# Building a minibinder along a strand of a DUF2493 protein

A glutamate stands out on this site: a negative charge in the middle of a β-strand, with a valine on either side and stretches rich in alanine and proline nearby. The target is a bacterial DUF2493 domain-containing protein.

Target sequence: MTETRRGGDGGGIRVAAVGHRDSADDGLAAAVRRVLATILGPDVDAQDVPHAVRGIIISSLAEGADRLLAREGLALPGVELHAVLPLPPADYCLDFATEASRVEFDTLLARAASVEVLAAPGSRNAAYANAGRKLVDRCDIVVAIWDGKPARGAGGTADVVAYARERGRPLCWIHSEDPARVVRERLDAETR

Starting binder, 64 residues: MTILRFPASQAKQARAELRKLEKEAGPEVEIAPEQFDELEKLAEKYGGRFELDPEDGSLTWIRP

Modelled complex:
């Protein structure tokens, strides 16, 4: 008897989606699509369980990469979005740059299978850091859009990647400025 | 630990439980009733249910 993955039983693979807030171009979209199709694409031939949720994108839906990953994940059959928000939606939206960004956020929330609001720590930076750790703690694999550079202050993608490495999580990251560069860490080639 | 579950139609009961958790929360957990207001809007529009985790104070709306 083998151990059943927690949180993934019947729900498929849980992908923590993170990345830089200013990263969302067409070259990244193609790379994201390829990476997510490899991780979450159908492996439904004769050995699959009955059709249900095949995969889960868990995301805070920050501007840029988070939403690119969410949109591309939702385009795959059997993939759900589960939003994990660091702050109540109205408060979180104060950090988004434009009305178009807030509309995109609302549209993604309306598509989510669930929306969780975390209890807030004492500062906004702490709330964002807490959400990042929750995503990593709850996932089977982290997919990041990242420039490969260490953090230079509070929070952000570099801190989430560092935490994922510390926790020994499988990690796949796409270089934010060179989408052909995809780095896989702690991935089993037979993870399907 | 027991996840508290409420259908969307029982928002008043879910809010009452959230207020109880707020009174019982430790100093590191801040639970605010306005968290529920925003998720109530989703529930009014789409249905579904709420889950409240009494250990960490998180509130989740779940689509039907």
């Amino acid at each position: 008897m083998t151990e059943t993955r927690r949180g993934g039983d019947g729900g498929g693979i849980r992908v923590a989606a993170v990345g830089h807030r200013d990263s969302a171009d067409d070259g990244l979209a193609a790379a994201v699509r390829r990476v997510l199709a490899t991780i979450l694409g159908p492996d439904v031939d004769a050995q699959d369980v009955p059709h249900a949720v095949r995969g889960i994108i868990i995301s805070s839906l920050a501007e840029g990469a988070d939403r690119l990953l969410a949109r591309e994940g939702l385009a795959l059959p059997g993939v759900e979005l589960h939003a994990v928000l660091p702050l109540p939606p109205a408060d979180y939206c104060l950090d988004f740059a434009t009305e178009a960004s807030r509309v995109e956020f609302d549209t993604l929330l309306a598509r989510a299978a669930s929306v969780e609001v975390l209890a807030a720590p004492g500062s906004r930076n702490a709330a964002y850091a807490n959400a990042g750790r929750k995503l990593v703690d709850r996932c089977d694999i982290v997919v990041a859009i990242w420039d490969g550079k260490p953090a230079r202050g509070a929070g952000g993608t570099a801190d989430v990647v560092a935490y994922a490495r510390e926790r020994g999580r499988p990690l796949c990251w796409i270089h934010s400025e060179d989408p052909a560069r995809v780095v896989r860490e702690r991935l089993d080639a037979e993870t399907r | 630990m027991t996840i508290l579950r409420f259908p969307a139609s029982q928002a008043k009961q879910a809010r009452a439980e959230l207020r109880k958790l707020e009174k019982e929360a430790g100093p590191e957990v801040e639970i605010a009733p306005e968290q529920f207001d925003e998720l109530e809007k989703l529930a009014e529009k789409y249905g579904g249910r709420f889950e409240l985790d009494p250990e960490d104070g998180s509130l989740t709306w779940i689509r039907p």

The binder lays its third strand alongside the target's Val115, Glu116 and Val117, and rests its second helix on both valines. Each step alters the incumbent, the best design so far. Structures and outcomes alike are computed rather than measured, with each effect coming from a comparison of modelled interfaces.

## The paired strands

What does Leu59→Ile do in the binder's third strand?

Prediction: it is expected to help, and becomes the incumbent. Both residues make a backbone hydrogen bond with target Val117. Binder Gln35 now also touches target Ala119, though binder Asp56 comes close to the like-charged target Glu116. Isoleucine branches near the backbone and favors strands, which may steady the pairing.

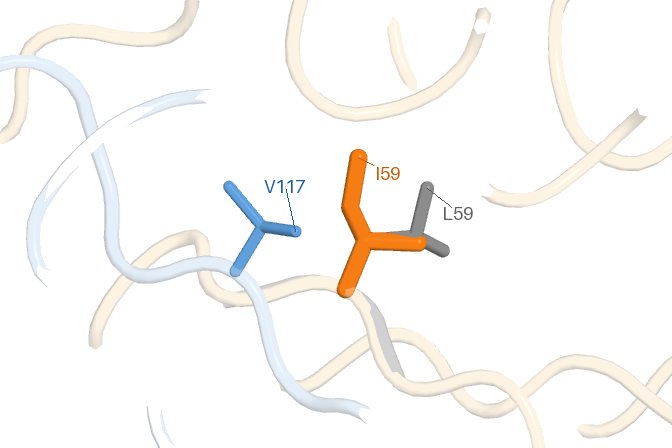
Leu59→Ile beside target Val117, with the old side chain gray, the new one orange and target residues blue. Dashes in these pictures mark polar contacts in a single prediction; the text counts only contacts that most of the models share.

What about Trp61→Gln, farther along that strand?

Prediction: this is expected to hurt badly. Tryptophan lies against target Val115 while their backbones hydrogen-bond; with glutamine, the binder cannot be placed reliably. A smaller, polar side chain probably cannot replace the broad ring covering the valine.

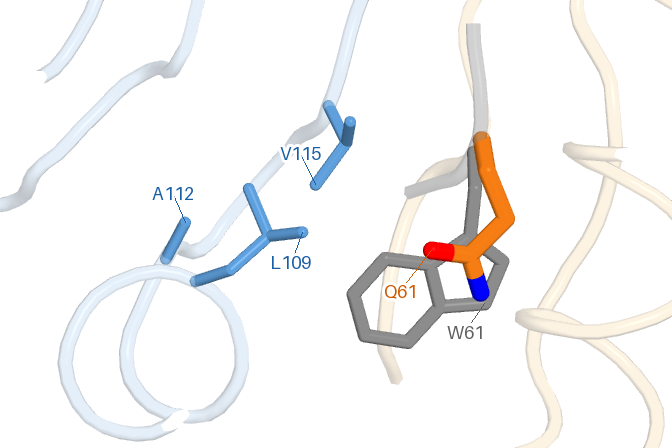
Trp61→Gln with target Leu109, Ala112 and Val115.

How does Ile59→Glu fare?

Prediction: it is expected to hurt severely. Where isoleucine paired with target Val117, glutamate yields no dependable complex. A charge probably suits neither these hydrophobic surroundings nor the neighboring target Glu116.

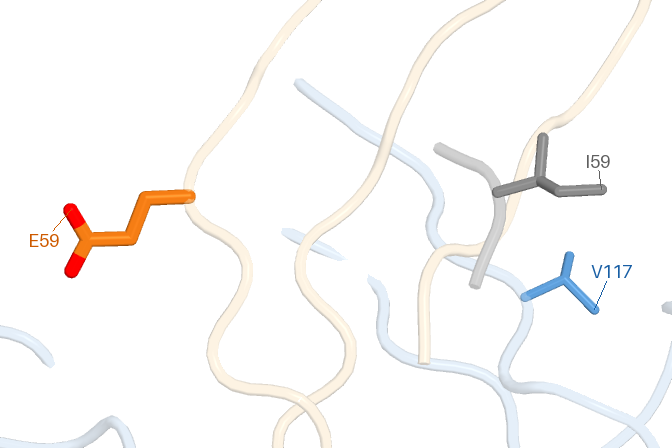
Ile59→Glu near target Val117, with the variant laid onto the earlier pose.

## The strand's end and the helix beside it

What follows from Arg63→Met, just past the binder's strand?

Prediction: the substitution is expected to hurt a great deal. Arginine hydrogen-bonds to the backbone of target Ala110 and Ala112, where a helix ends, and pairs backbones with target Ala113. With methionine the binder docks differently, and position 63 meets target Ser114 and Val115 instead. A nonpolar side chain may be unable to hold this end in register.

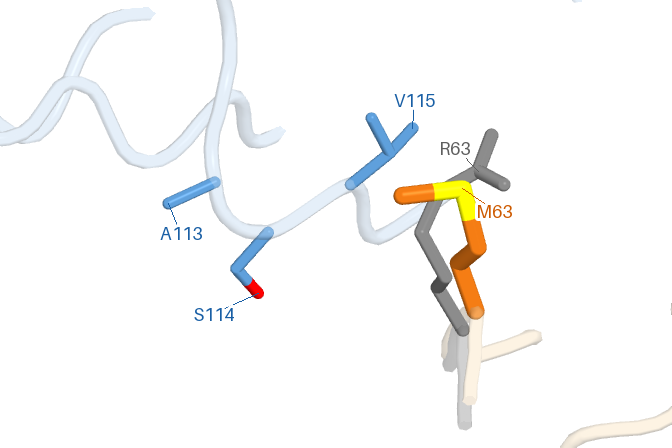
Arg63→Met with target Ala113, Ser114 and Val115, the old binder laid onto the new pose.

What happens with Glu38→Asp + Arg63→Gln?

Prediction: the pair is expected to hurt. Glutamine keeps arginine's contacts, while aspartate, on the binder's second helix, still touches target Pro89 and adds a hydrogen bond to the backbone of target Ala90. Elsewhere, binder Gln35 loses target Ala119 and binder Leu42 loses target Val115. The helix may sit less snugly, but neither substitution can be singled out.

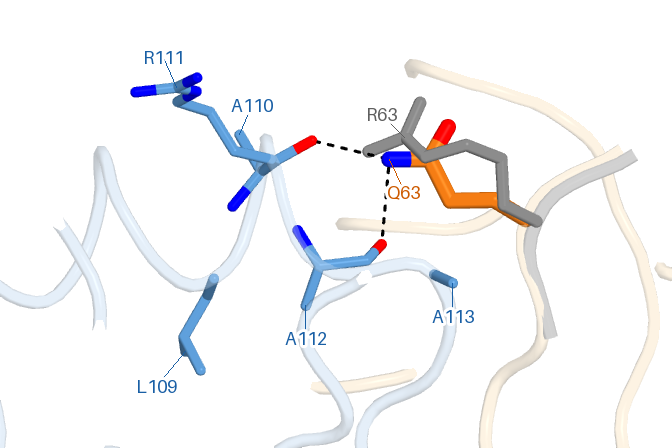
Arg63→Gln beside target Leu109 through Ala113.

Where does Arg63→Tyr lead?

Prediction: it is expected to hurt greatly. Arginine's bonds around target Ala110 to Ala113 give way to a complex too uncertain to interpret. The large, rigid ring may fit poorly against this turn of backbone.

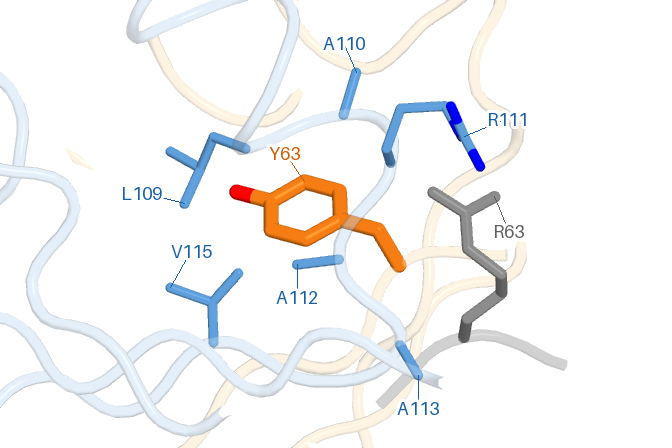
Arg63→Tyr with target Leu109 through Ala113, and Val115.

What is the effect of Glu34→Ile + Ile62→Phe?

Prediction: together they are expected to hurt. Phenylalanine makes fuller contact with target Ser114 than isoleucine did, but position 34 now only grazes target Pro88, where glutamate rested. Binder Gln35 loses target Ala119 and its hydrogen bond to target Val117, and binder Ser58 loses target Leu118. These losses plausibly outweigh the local gain, whichever substitution causes them.

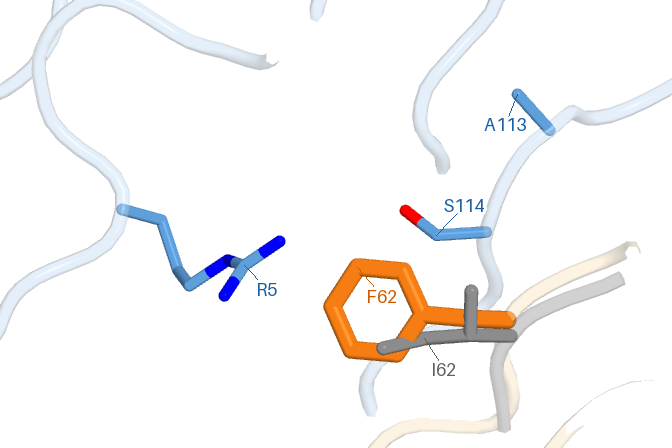
Ile62→Phe with target Arg5, Ala113 and Ser114.

## The second helix and the target's prolines

How about Pro33→Glu + Gln35→Met, early in the second helix?

Prediction: this combination is expected to help, and both substitutions carry forward. Position 33 has no lasting target contact before or after. Methionine gives up glutamine's hydrogen bonds to the backbone of target Val117 and Leu118, while still lying against target Val117 and Ala119. A nonpolar chain may suit that patch better, or replacing proline may improve the helix; the step cannot separate the two.

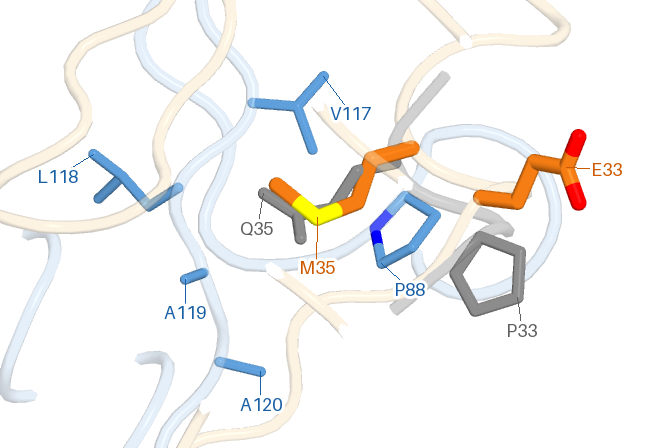
Gln35→Met and Pro33→Glu with target Pro88 and Val117 through Ala120.

What does Glu38→Ser do?

Prediction: it is expected to hurt. Both residues touch target Pro89, so the contacts do not explain the result. Serine may cover less of the proline ring, and it generally favors helices less than glutamate does.

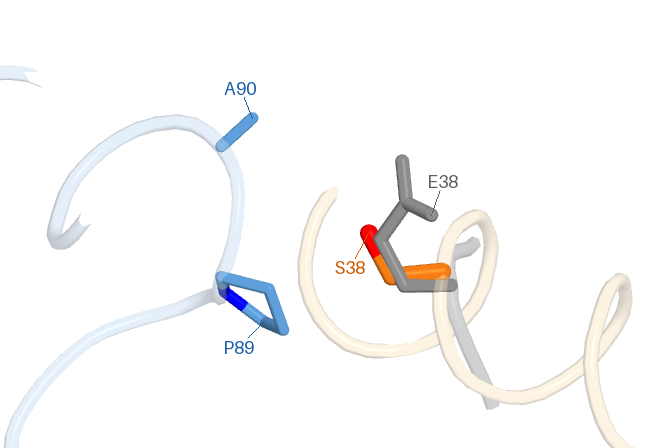
Glu38→Ser beside target Pro89 and Ala90.

And Ala32→Thr, in the loop before that helix?

Prediction: threonine is expected to help, giving a new incumbent. Alanine has no steady partner on the target, whereas threonine brushes target Pro88. That light contact may contribute, as may threonine's ability to cap the start of a helix.

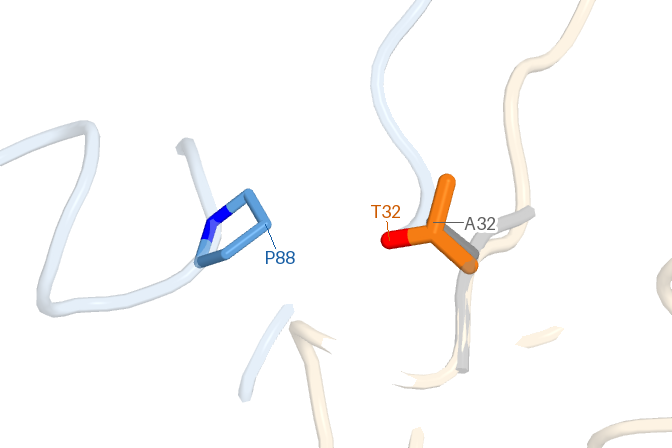
Ala32→Thr near target Pro88.

## Around the edges of the interface

What comes of Glu34→Ile + Arg63→His?

Prediction: the two are expected to hurt heavily. Isoleucine rests on target Pro88 as glutamate did. Histidine keeps the contact and backbone pairing with target Ala113, but lacks arginine's bonds to target Ala110 and Ala112. The binder shifts, its Glu30 loses a backbone bond with target Ala120, and its Ser58 loses target Leu118. This step alone cannot apportion the damage.

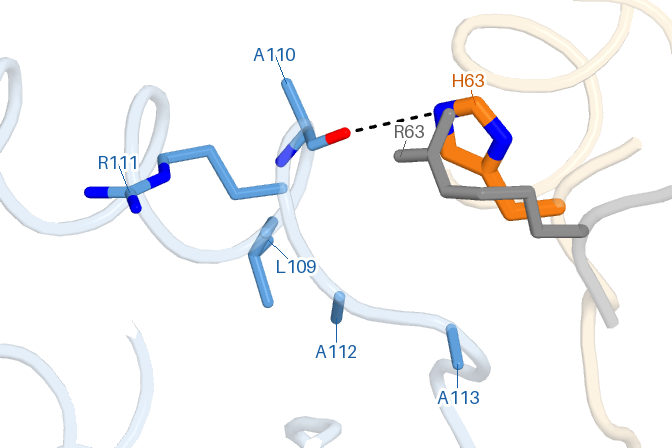
Arg63→His, from the paired substitution, with target Leu109 through Ala113.

What about Asp53→Asn, in the binder's second strand?

Prediction: it is expected to make little difference, so the incumbent stays. Neither residue holds a steady target contact, which probably explains why removing the charge matters so little.

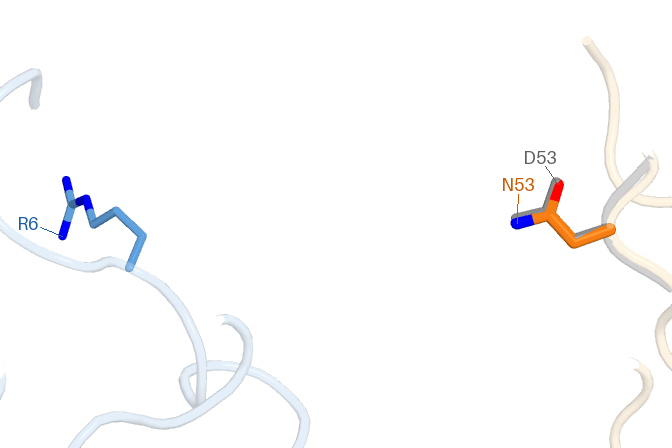
Asp53→Asn with target Arg6.

How does Arg63→Glu turn out?

Prediction: this is expected to hurt profoundly. Arginine's hold on target Ala110, Ala112 and Ala113 is replaced by no trustworthy arrangement. The end of a helix exposes partially negative carbonyl oxygens, which plausibly welcome arginine and repel glutamate.

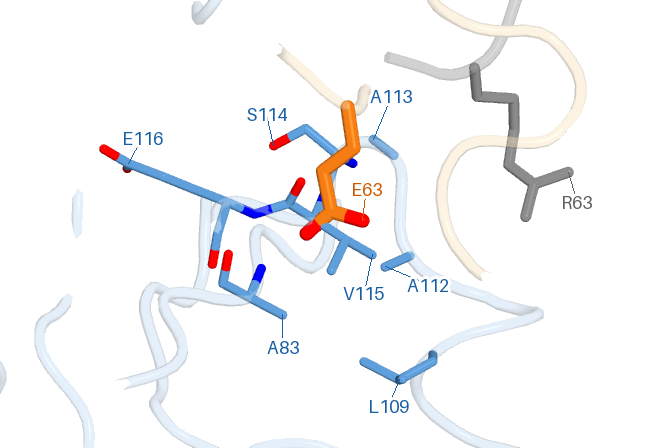
Arg63→Glu near target Leu109 and Ala112 through Glu116, with the variant laid onto the earlier pose.

What does Val29→Gln change in the binder's loop?

Prediction: the outcome is expected to be about the same, and valine stays. Valine sits against target Ala119; glutamine only skims target Ala119 and Ala120, and binder Asp56 approaches target Glu116. This peripheral contact appears to count for little.

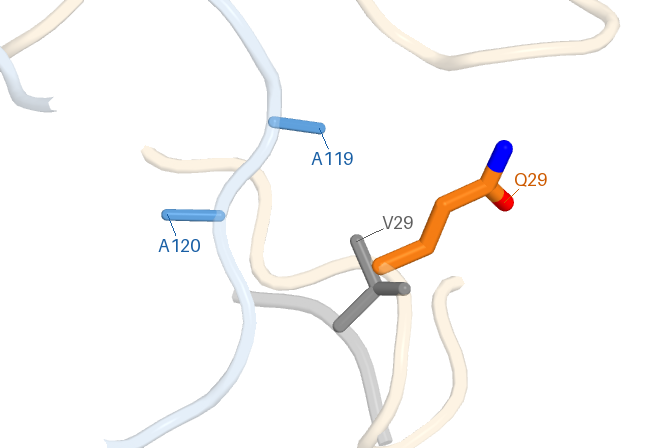
Val29→Gln beside target Ala119 and Ala120.

What does Arg63→His do on its own?

Prediction: it is expected neither to help nor to hurt appreciably, and arginine is retained. Histidine keeps its hold on target Ala113 without the bonds to target Ala110 and Ala112, while binder Leu42 loses target Val115. Those hydrogen bonds are therefore apparently dispensable. The earlier large setback with histidine now points to Glu34→Ile, at least in that combination.

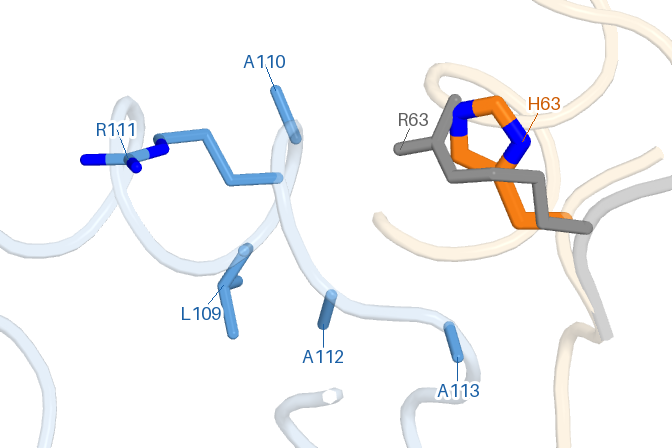
Arg63→His alone, with target Leu109 through Ala113.

What results from Glu28→Leu + Ile59→Leu?

Prediction: this pair is expected to hurt substantially. Glutamate 28 lightly touched target Ala120, Pro121 and Gly122; its replacement finds no steady contact. Leu59 keeps the backbone bond with target Val117. Binder Glu30 and Met35 lose target Ala120 and Ala119 respectively, binder Glu38 gains a contact and hydrogen bond with target Ala90, and binder Glu34 nears the like-charged target Asp91. Undoing the first step probably contributes, though the share due to position 28 is unknown.

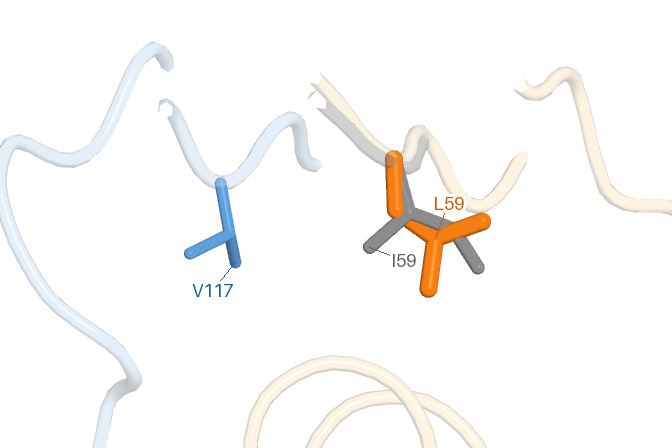
Ile59→Leu beside target Val117.

## The whole interface

The best design carries Ala32→Thr + Pro33→Glu + Gln35→Met + Leu59→Ile. It is predicted to be far better than the start, and its interface is modelled with confidence.

Final sequence: MTILRFPASQAKQARAELRKLEKEAGPEVEITEEMFDELEKLAEKYGGRFELDPEDGSITWIRP

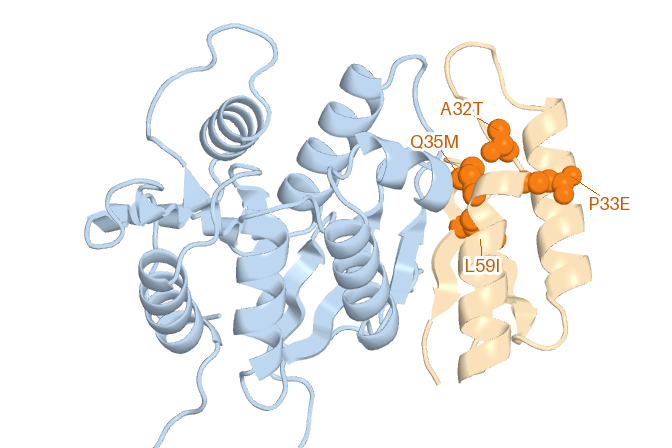
The final complex, with the target pale blue, the binder pale orange and side chains that differ from the start as orange spheres.

The predictions favor a binder that pairs backbones with target Ala113, Val115 and Val117 and covers both valines with hydrophobic side chains. On the binder's strand, that means a branched, nonpolar Ile59 and a large aromatic Trp61, with Ser58 and Thr60 meeting target Glu116. From the helix, Met35, Leu39 and Leu42 cover the valines and Tyr46 meets target Ala110, although the last three are never varied and Met35 is tried only with Glu33.

Near the target's prolines, the predictions favor Thr32 and keeping the long glutamates at binder positions 34 and 38. At binder position 63, they favor arginine or histidine, polar side chains with nitrogen donors, while glutamine remains unresolved.

The choices to avoid, by these predictions, are glutamate at 59, glutamine at 61, serine at 38, and methionine, tyrosine or glutamate at 63. Isoleucine at 34 is also suspect, since both pairs containing it fare worse.